# Shaping a minibinder against a flavin reductase

The starting design is a helical, strongly acidic 84-residue minibinder that sits against an arginine-rich face of a flavin reductase family protein from Bacillota. All structures and outcomes here are computed predictions, untested by experiment.

Target sequence: MQIKVNYEDIFERLNGQLPKGVFLNTDFEGKYNTMTIGWALMGICWGQPVVCVAVRFSRYTYELLEQSGKFTLSIPKSGAMTKELSLCGSRSGRDVDKFELCGFKKSNIIDKCDLHIECEVVQKTAMNKDFIEKSIKSRYYRTDDYHMFYFGKITDCYYTKEG

Starting binder: MTLEEIAELYGAEAAEAFYEFARENYDEEDVEELLKLADELSDNKLAFVGTDYFEGFDDFDADELIKNFNIIVDVLDLVYEELQ

Backbone model:
């Protein structure tokens, strides 16, 4: 059962959880993937609510997002799912079935999370390495594995209850 | 950057605690791998602090390790340089 909410009502839930991570999910032609992310922005752009997520070019999620044009953020309850967040952030969906390993039902959401933000990509921009301040570049991009920024308009935002 | 400079920028207690731990527990290969992981997992700090490298460092819990990510990386850079 979905309980629809406005993005303004959940801004603190998303931003409060980002330091520990949220699940970024996408699917394309029956392939489902999730990865843990800690870098996202939420606000107003183009006159509407938008989520911007950062995905390194090396990630399996990048390959899927390029084809699907959509993503969902699933937000765990505070203090929950620490092991799943760690596993989904350090393992590649190319190598392991993260849904099976974590006991997640295959879906565009993580069924153990209670808050979900569904987005359709409306803009993307490759990070321009020539504009990155030097200390940021040396801290976060030693291996030259930059991010694509995906800007997704929010199409649905809801809590889920277990039936 | 020196340990004194790191301590001045971020806080002496955290920098010194992790520096002592790193010098006691890591060889050059450990520090090199940790620096690689810090780069690869900088956008997922929970995965970074959840690696086995932080087992035994009891001064910080996972939240404090995440909060002090920049200190940890600066100290690792220093230790790596010292082990050359």
């Amino acid at each position: 059962m979905q309980i629809k909410v406005n993005y303004e009502d959940i801004f603190e839930r998303l931003n409060g959880q980002l330091p520990k991570g949220v699940f970024l999910n996408t699917d394309f032609e029956g392939k489902y993937n999730t990865m843990t992310i800690g870098w996202a922005l939420m606000g107003i752009c183009w006159g509407q609510p938008v989520v911007c997520v950062a995905v390194r070019f090396s990630r399996y999620t990048y390959e899927l997002l390029e084809q699907s044009g959509k993503f969902t953020l699933s937000i765990p309850k505070s203090g929950a799912m620490t092991k799943e967040l760690s596993l989904c952030g350090s393992r590649s969906g190319r190598d392991v079935d993260k849904f099976e390993l974590c006991g997640f039902k295959k879906s565009n959401i993580i069924d153990k999370c209670d808050l979900h933000i569904e987005c359709e990509v409306v803009q993307k921009t490759a990070m321009n390495k020539d504009f990155i301040e030097k200390s940021i570049k040396s801290r976060y991009y030693r291996t030259d594995d930059y991010h694509m920024f995906y800007f997704g308009k929010i199409t649905d935002c809801y809590y889920t209850k277990e039936g | 950057m020196t340990l004194e400079e790191i301590a001045e920028l971020y806080g002496a207690e955290a920098a010194e605690a992790f520096y002592e731990f790193a010098r006691e527990n890591y060889d050059e290969e450990d520090v090199e791998e940790l620096l690689k992981l810090a780069d690869e997992l900088s956008d997922n700090k929970l995965a970074f602090v959840g690696t086995d490298y932080f087992e035994g460092f009891d001064d910080f819990d996972a939240d404090e390790l995440i909060k002090n990510f920049n200190i940890i990386v600066d100290v690792l850079d220093l230790v790596y340089e010292e082990l050359q």

The loop between binder helices 3 and 4 lies at the center of the interface. Its Asp43 pairs backbone to backbone with target Gly38, forms salt bridges with target Arg56 and Arg59, and hydrogen-bonds to target His147. On helix 3, Asp39 meets the target's Tyr141 to Thr143 loop, while on helix 4, Leu46 and Ala47 rest against target helical surface. Helix 5 sets Asp63, Asp74 and Asp77 opposite target Lys20, Arg139 and Arg142, respectively.

Each variant makes two replacements in the template, the best binder so far, and is compared with it.

## Asn44 to His and Asp74 to Glu

This pair is predicted to be harmful. Asn44 lies against target Thr36 and Gly89, and Asp74 pairs with target Arg139. The variant has no reliable placement, so crowding by the larger histidine is only a guess.

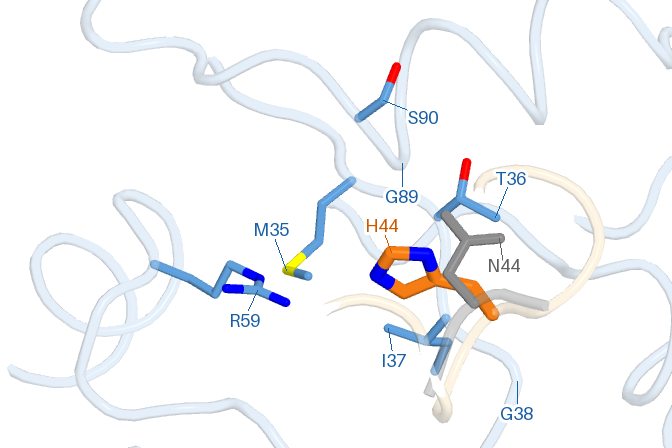
Asn44 to His near target Thr36 and Gly89, with the old side chain gray, the new one orange and target residues blue. Here and below, any dashes link polar atoms that lie close in one sampled model; the discussion ignores those that don't recur across predictions.

## Glu40 to Ala and Asp43 to His

The variant is expected to be a weaker binder, and its position is uncertain. Glu40 uses its backbone to reach target Arg59, as alanine could, so losing Asp43's charge beside the target arginines seems the likelier cause.

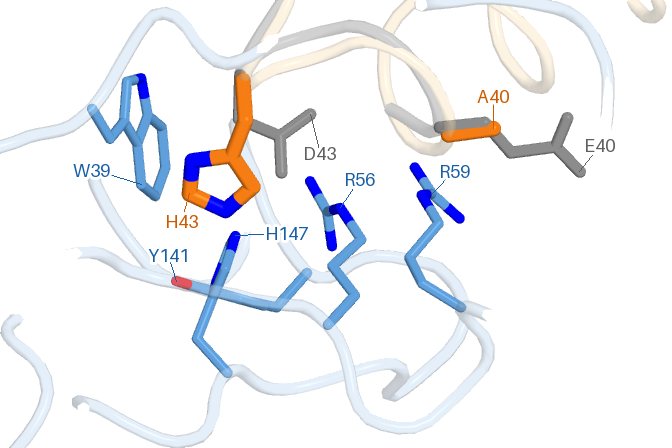
Asp43 to His and Glu40 to Ala, laid onto the template's pose, near target Arg56, Arg59 and His147.

## Asp39 to Glu and Leu46 to Ile

By the score, this variant is far superior, and it becomes the template. Glu39, one methylene longer, gives up a hydrogen bond to the backbone of target Tyr141 but lies along all of target Tyr140 to Thr143. Ile46 keeps target Thr82 and Leu85, though in this model it leaves target Lys20, and binder Phe69 eases off target Tyr140. Glutamate's reach may explain the gain, but neither replacement is tested alone.

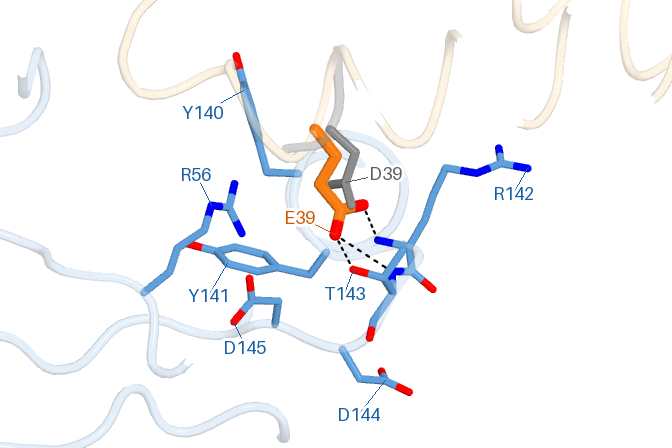
Asp39 to Glu beside target Arg56 and Tyr140 to Thr143.

## Asp43 to Ser and Ala47 to Leu

A much weaker binder is expected, with no dependable pose. Serine cannot replace Asp43's salt bridge to target Arg56, and leucine may be too large where Ala47 meets target Ser86 and Ser90.

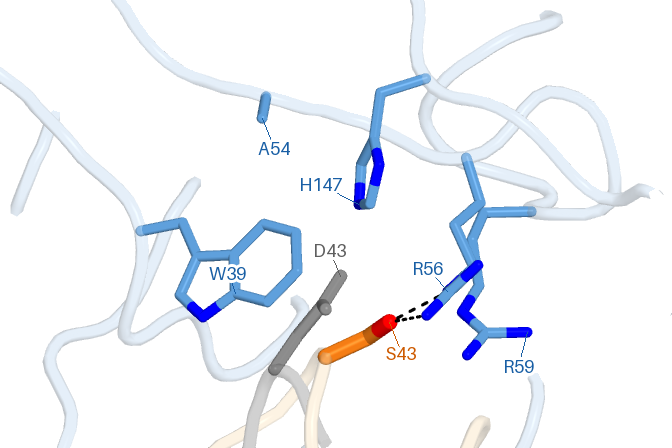
Asp43 to Ser among target Trp39, Arg56, Arg59 and His147.

## Leu65 to Met and Phe69 to Tyr

These replacements are predicted to be very harmful. Met65 grazes target Thr82, where leucine had no steady partner, and Tyr69 loses phenylalanine's faint contact with target Arg139 and Tyr140. Binder Ala62 and Ile66 now meet target Lys20, while Asn44 leaves target Gly89. This suggests a shifted binder, but hardly explains so large a loss.

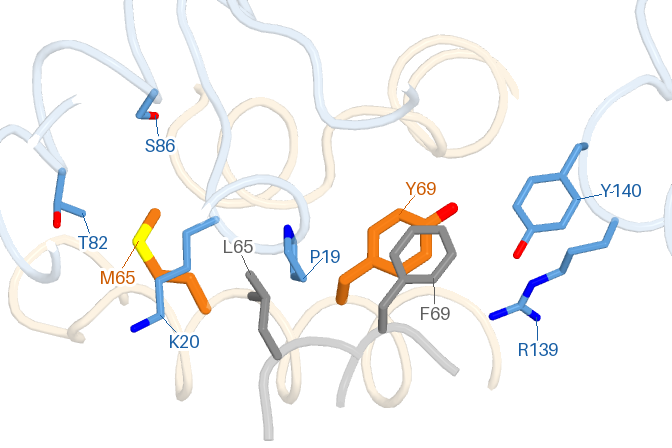
Phe69 to Tyr and Leu65 to Met, with target Lys20, Thr82, Arg139 and Tyr140.

## Ser42 to Ala and Asn70 to Asp

This pair is predicted to be harmless, with no real gain, and the template stays. Position 42 trades a hydrogen bond to target Arg56 for one from its backbone to target Trp39. Position 70 turns its hydrogen bond with target Arg139 into a salt bridge. The effects may be small or may cancel.

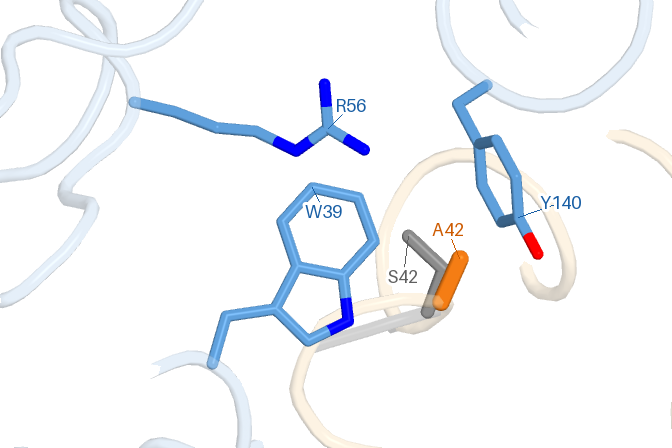
Ser42 to Ala beside target Trp39, Arg56 and Tyr140.

## Thr51 to Ser and Asn70 to Asp

The combination is predicted to be helpful and is carried forward. Asp70 again lies against target Arg139 and forms a salt bridge, plausibly a better match than neutral asparagine. Position 51 has no lasting target contact with either side chain, so the contacts leave its contribution unexplained.

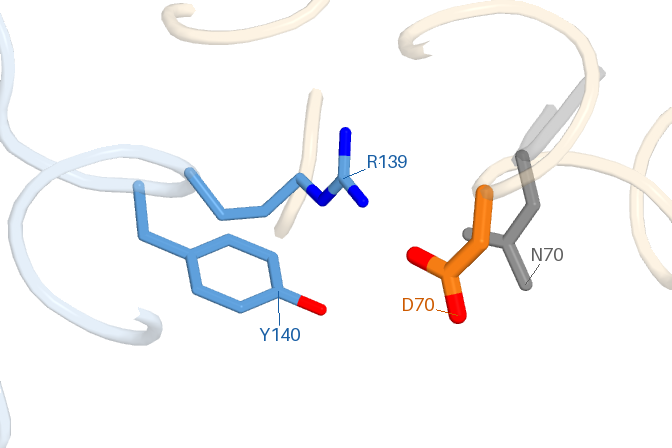
Asn70 to Asp beside target Arg139 and Tyr140.

## Glu40 to Ser and Leu65 to Pro

This variant is inferior by the score. Ser40 adds hydrogen bonds to target Arg56 and Arg59, and Pro65 newly touches target Lys20, but binder Asn44, Ile46 and Asp70 each lose some packing. Proline lacks a backbone amide hydrogen and may distort helix 5.

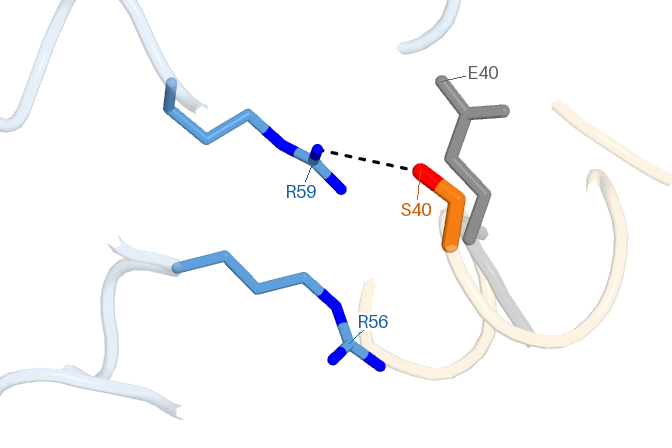
Glu40 to Ser with target Arg56 and Arg59.

## Ser42 to Ala and Ile46 to Ala

Here a weaker binder is expected. Ala42 makes the same trade as before. Ile46 spans target Lys20, Thr82 and Leu85 in this template, whereas alanine reaches only the lysine, which points to lost hydrophobic packing.

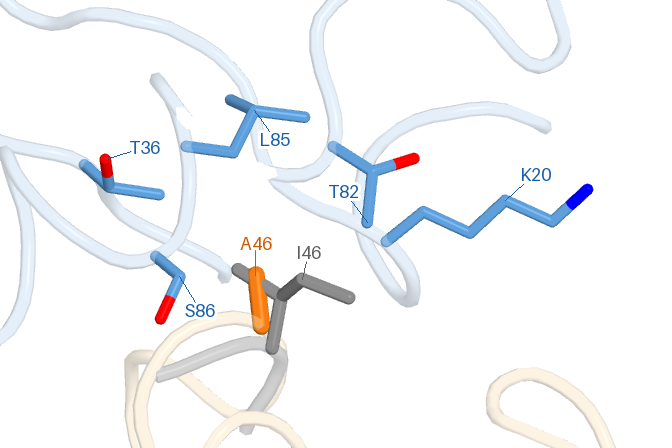
Ile46 to Ala facing target Lys20, Thr82 and Leu85.

## Glu40 to Trp and Asp43 to Trp

The two tryptophans are predicted to be very harmful, and the binder cannot be placed with confidence. Bulky neutral rings probably suit target Arg56 and Arg59 poorly, since they cannot form Asp43's salt bridges.

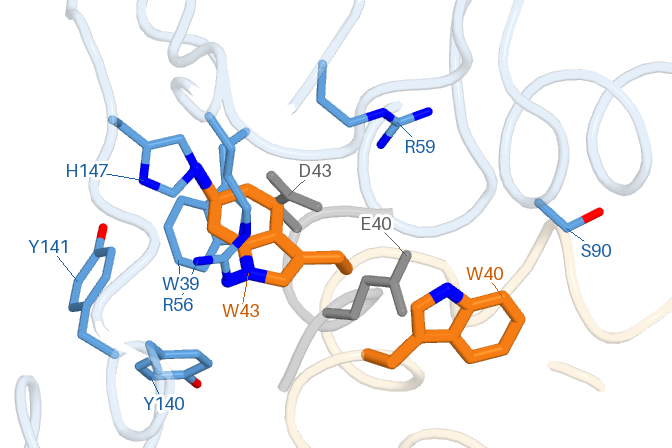
Asp43 to Trp and Glu40 to Trp near target Trp39, Arg56, Arg59 and His147.

## Ser42 to Leu and Asp63 to Tyr

The result is far inferior by the score, with no trustworthy pose. Leucine may not fit where Ser42 sits by target Arg56 and Tyr140, and tyrosine removes the charge that Asp63 offers target Lys20.

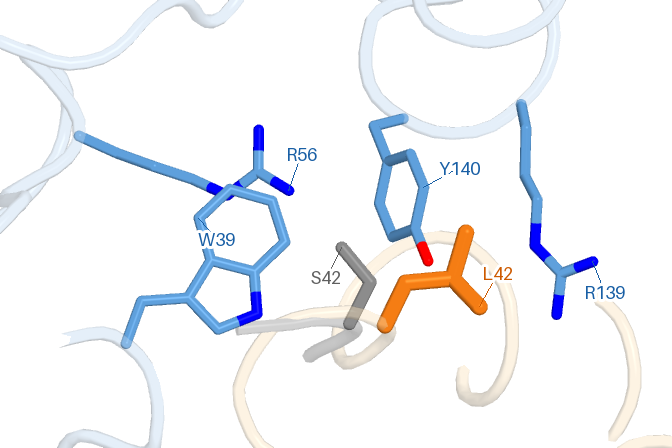
Ser42 to Leu near target Trp39, Arg56 and Tyr140.

## Ile46 to Trp and Asp77 to Asn

This variant is expected to be a far weaker binder. Trp46 loses target Leu85, and Asn77 exchanges the salt bridge to target Arg142 for a hydrogen bond to the backbone of target Ser138. New contacts appear elsewhere, but binder Asp43 loses target His147 and its salt bridge to target Arg56. The large ring may lever the central loop out of position.

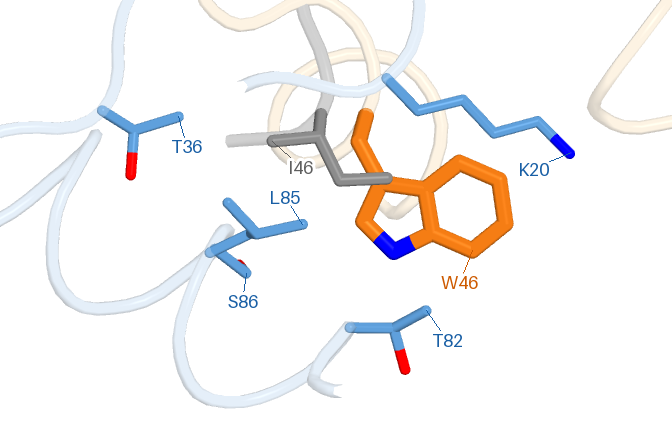
Ile46 to Trp facing target Lys20, Thr82 and Leu85.

## Ser42 to Ala and Phe69 to Tyr

Together these are predicted to be helpful, and both enter the template. Ala42 again bonds to target Trp39 in place of target Arg56, and Tyr69 settles against target Arg139, which phenylalanine only brushed. Binder Glu40 gains a backbone hydrogen bond to target Arg56 and a salt bridge to target Arg59. Both replacements appeared earlier in variants that brought no gain, so their partners or the surrounding sequence probably matter.

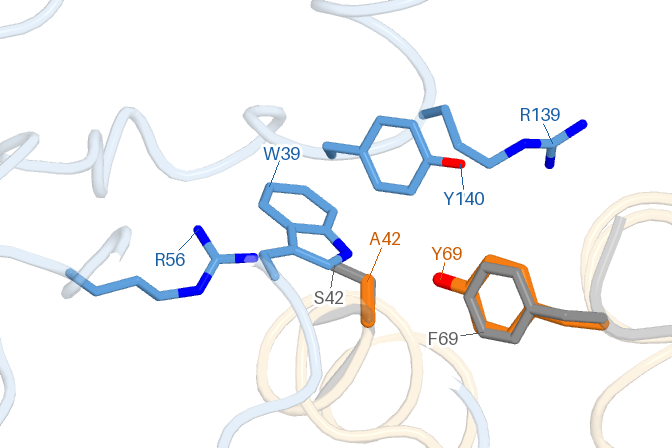
Ser42 to Ala and Phe69 to Tyr with target Trp39, Arg56, Arg139 and Tyr140.

## Leu41 to Lys and Asp43 to Ile

By the score this pair is far inferior, and no convincing pose emerges. Isoleucine removes Asp43's carboxylate, while lysine puts a positive charge where Leu41 skims target Arg59. Both plausibly clash with the basic surface.

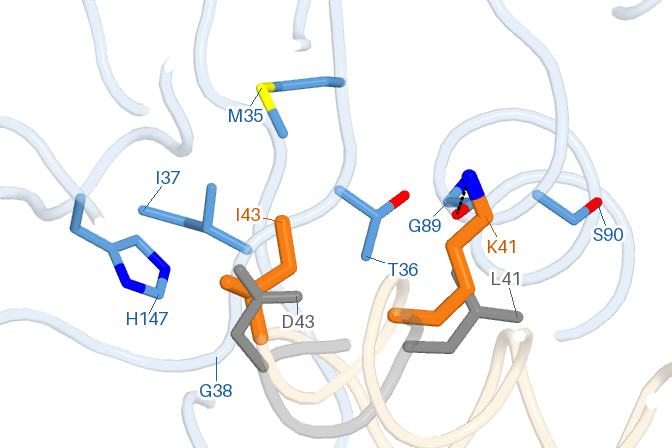
Asp43 to Ile and Leu41 to Lys near target Gly38, Gly89 and His147.

## Asp74 to Pro and Asp77 to Ser

A much weaker binder is expected. The salt bridges to target Arg139 and Arg142 vanish, and neither new residue finds a steady partner. Binder Asp70 loses its salt bridge too, perhaps because proline disturbs helix 5.

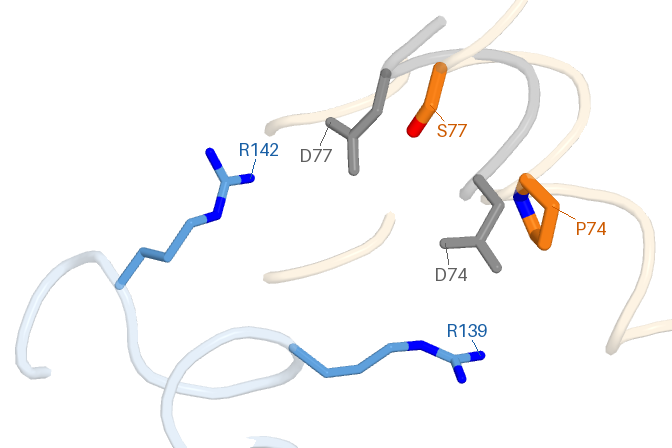
Asp74 to Pro and Asp77 to Ser opposite target Arg139 and Arg142.

## Ile46 to Ala and Asp70 to Glu

These replacements are predicted to be strongly harmful. Ala46 retains only target Leu85. Glu70 hydrogen-bonds to target Arg139 and Tyr140 but lacks aspartate's salt bridge, and binder Val73 slips off that arginine. Reduced packing and an overlong acid may both contribute.

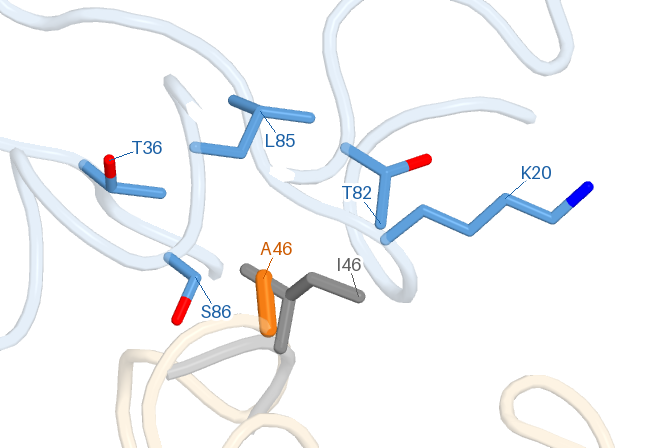
Ile46 to Ala beside target Lys20, Thr82 and Leu85.

## What the predictions favor

The best design carries Asp39 to Glu, Ser42 to Ala, Leu46 to Ile, Thr51 to Ser, Phe69 to Tyr and Asn70 to Asp. It is far superior to the start by the score, and its interface is predicted with confidence.

Final binder: MTLEEIAELYGAEAAEAFYEFARENYDEEDVEELLKLAEELADNKIAFVGSDYFEGFDDFDADELIKNYDIIVDVLDLVYEELQ

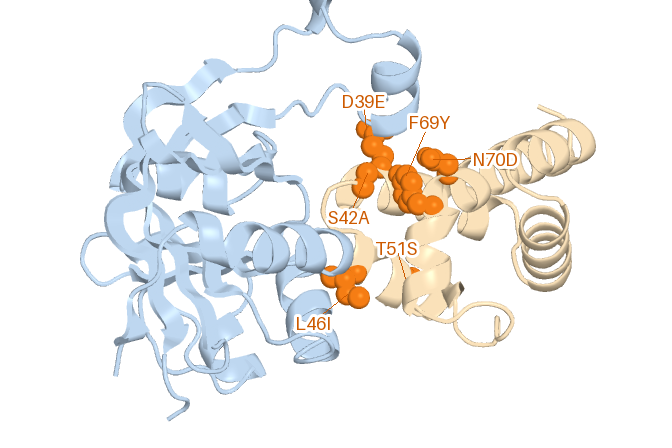
The final complex, with the target pale blue, the binder pale orange and side chains that differ from the start as orange spheres.

Because replacements came in pairs, preferences at single positions are inferences. Above all, the predictions favor well-placed acids. Binder Asp43 appears to be the anchor at target Arg56, Arg59 and His147, since every variant lacking it loses a reliable pose. Glu39 covers the target's Tyr140 to Thr143 stretch. Along helix 5, aspartates at 70 and 74 hold target Arg139, while those at 63 and 77 meet target Lys20 and Arg142.

Around these charges, the predictions favor a medium-sized hydrophobic side chain such as isoleucine at binder position 46, small residues at 42 and 47, and asparagine at 44. Tyrosine at 69 is favored in the company of Ala42 and Asp70. They argue against removing the interface acids, adding bulk to the central loop, greatly shrinking or enlarging position 46, and putting proline in helix 5.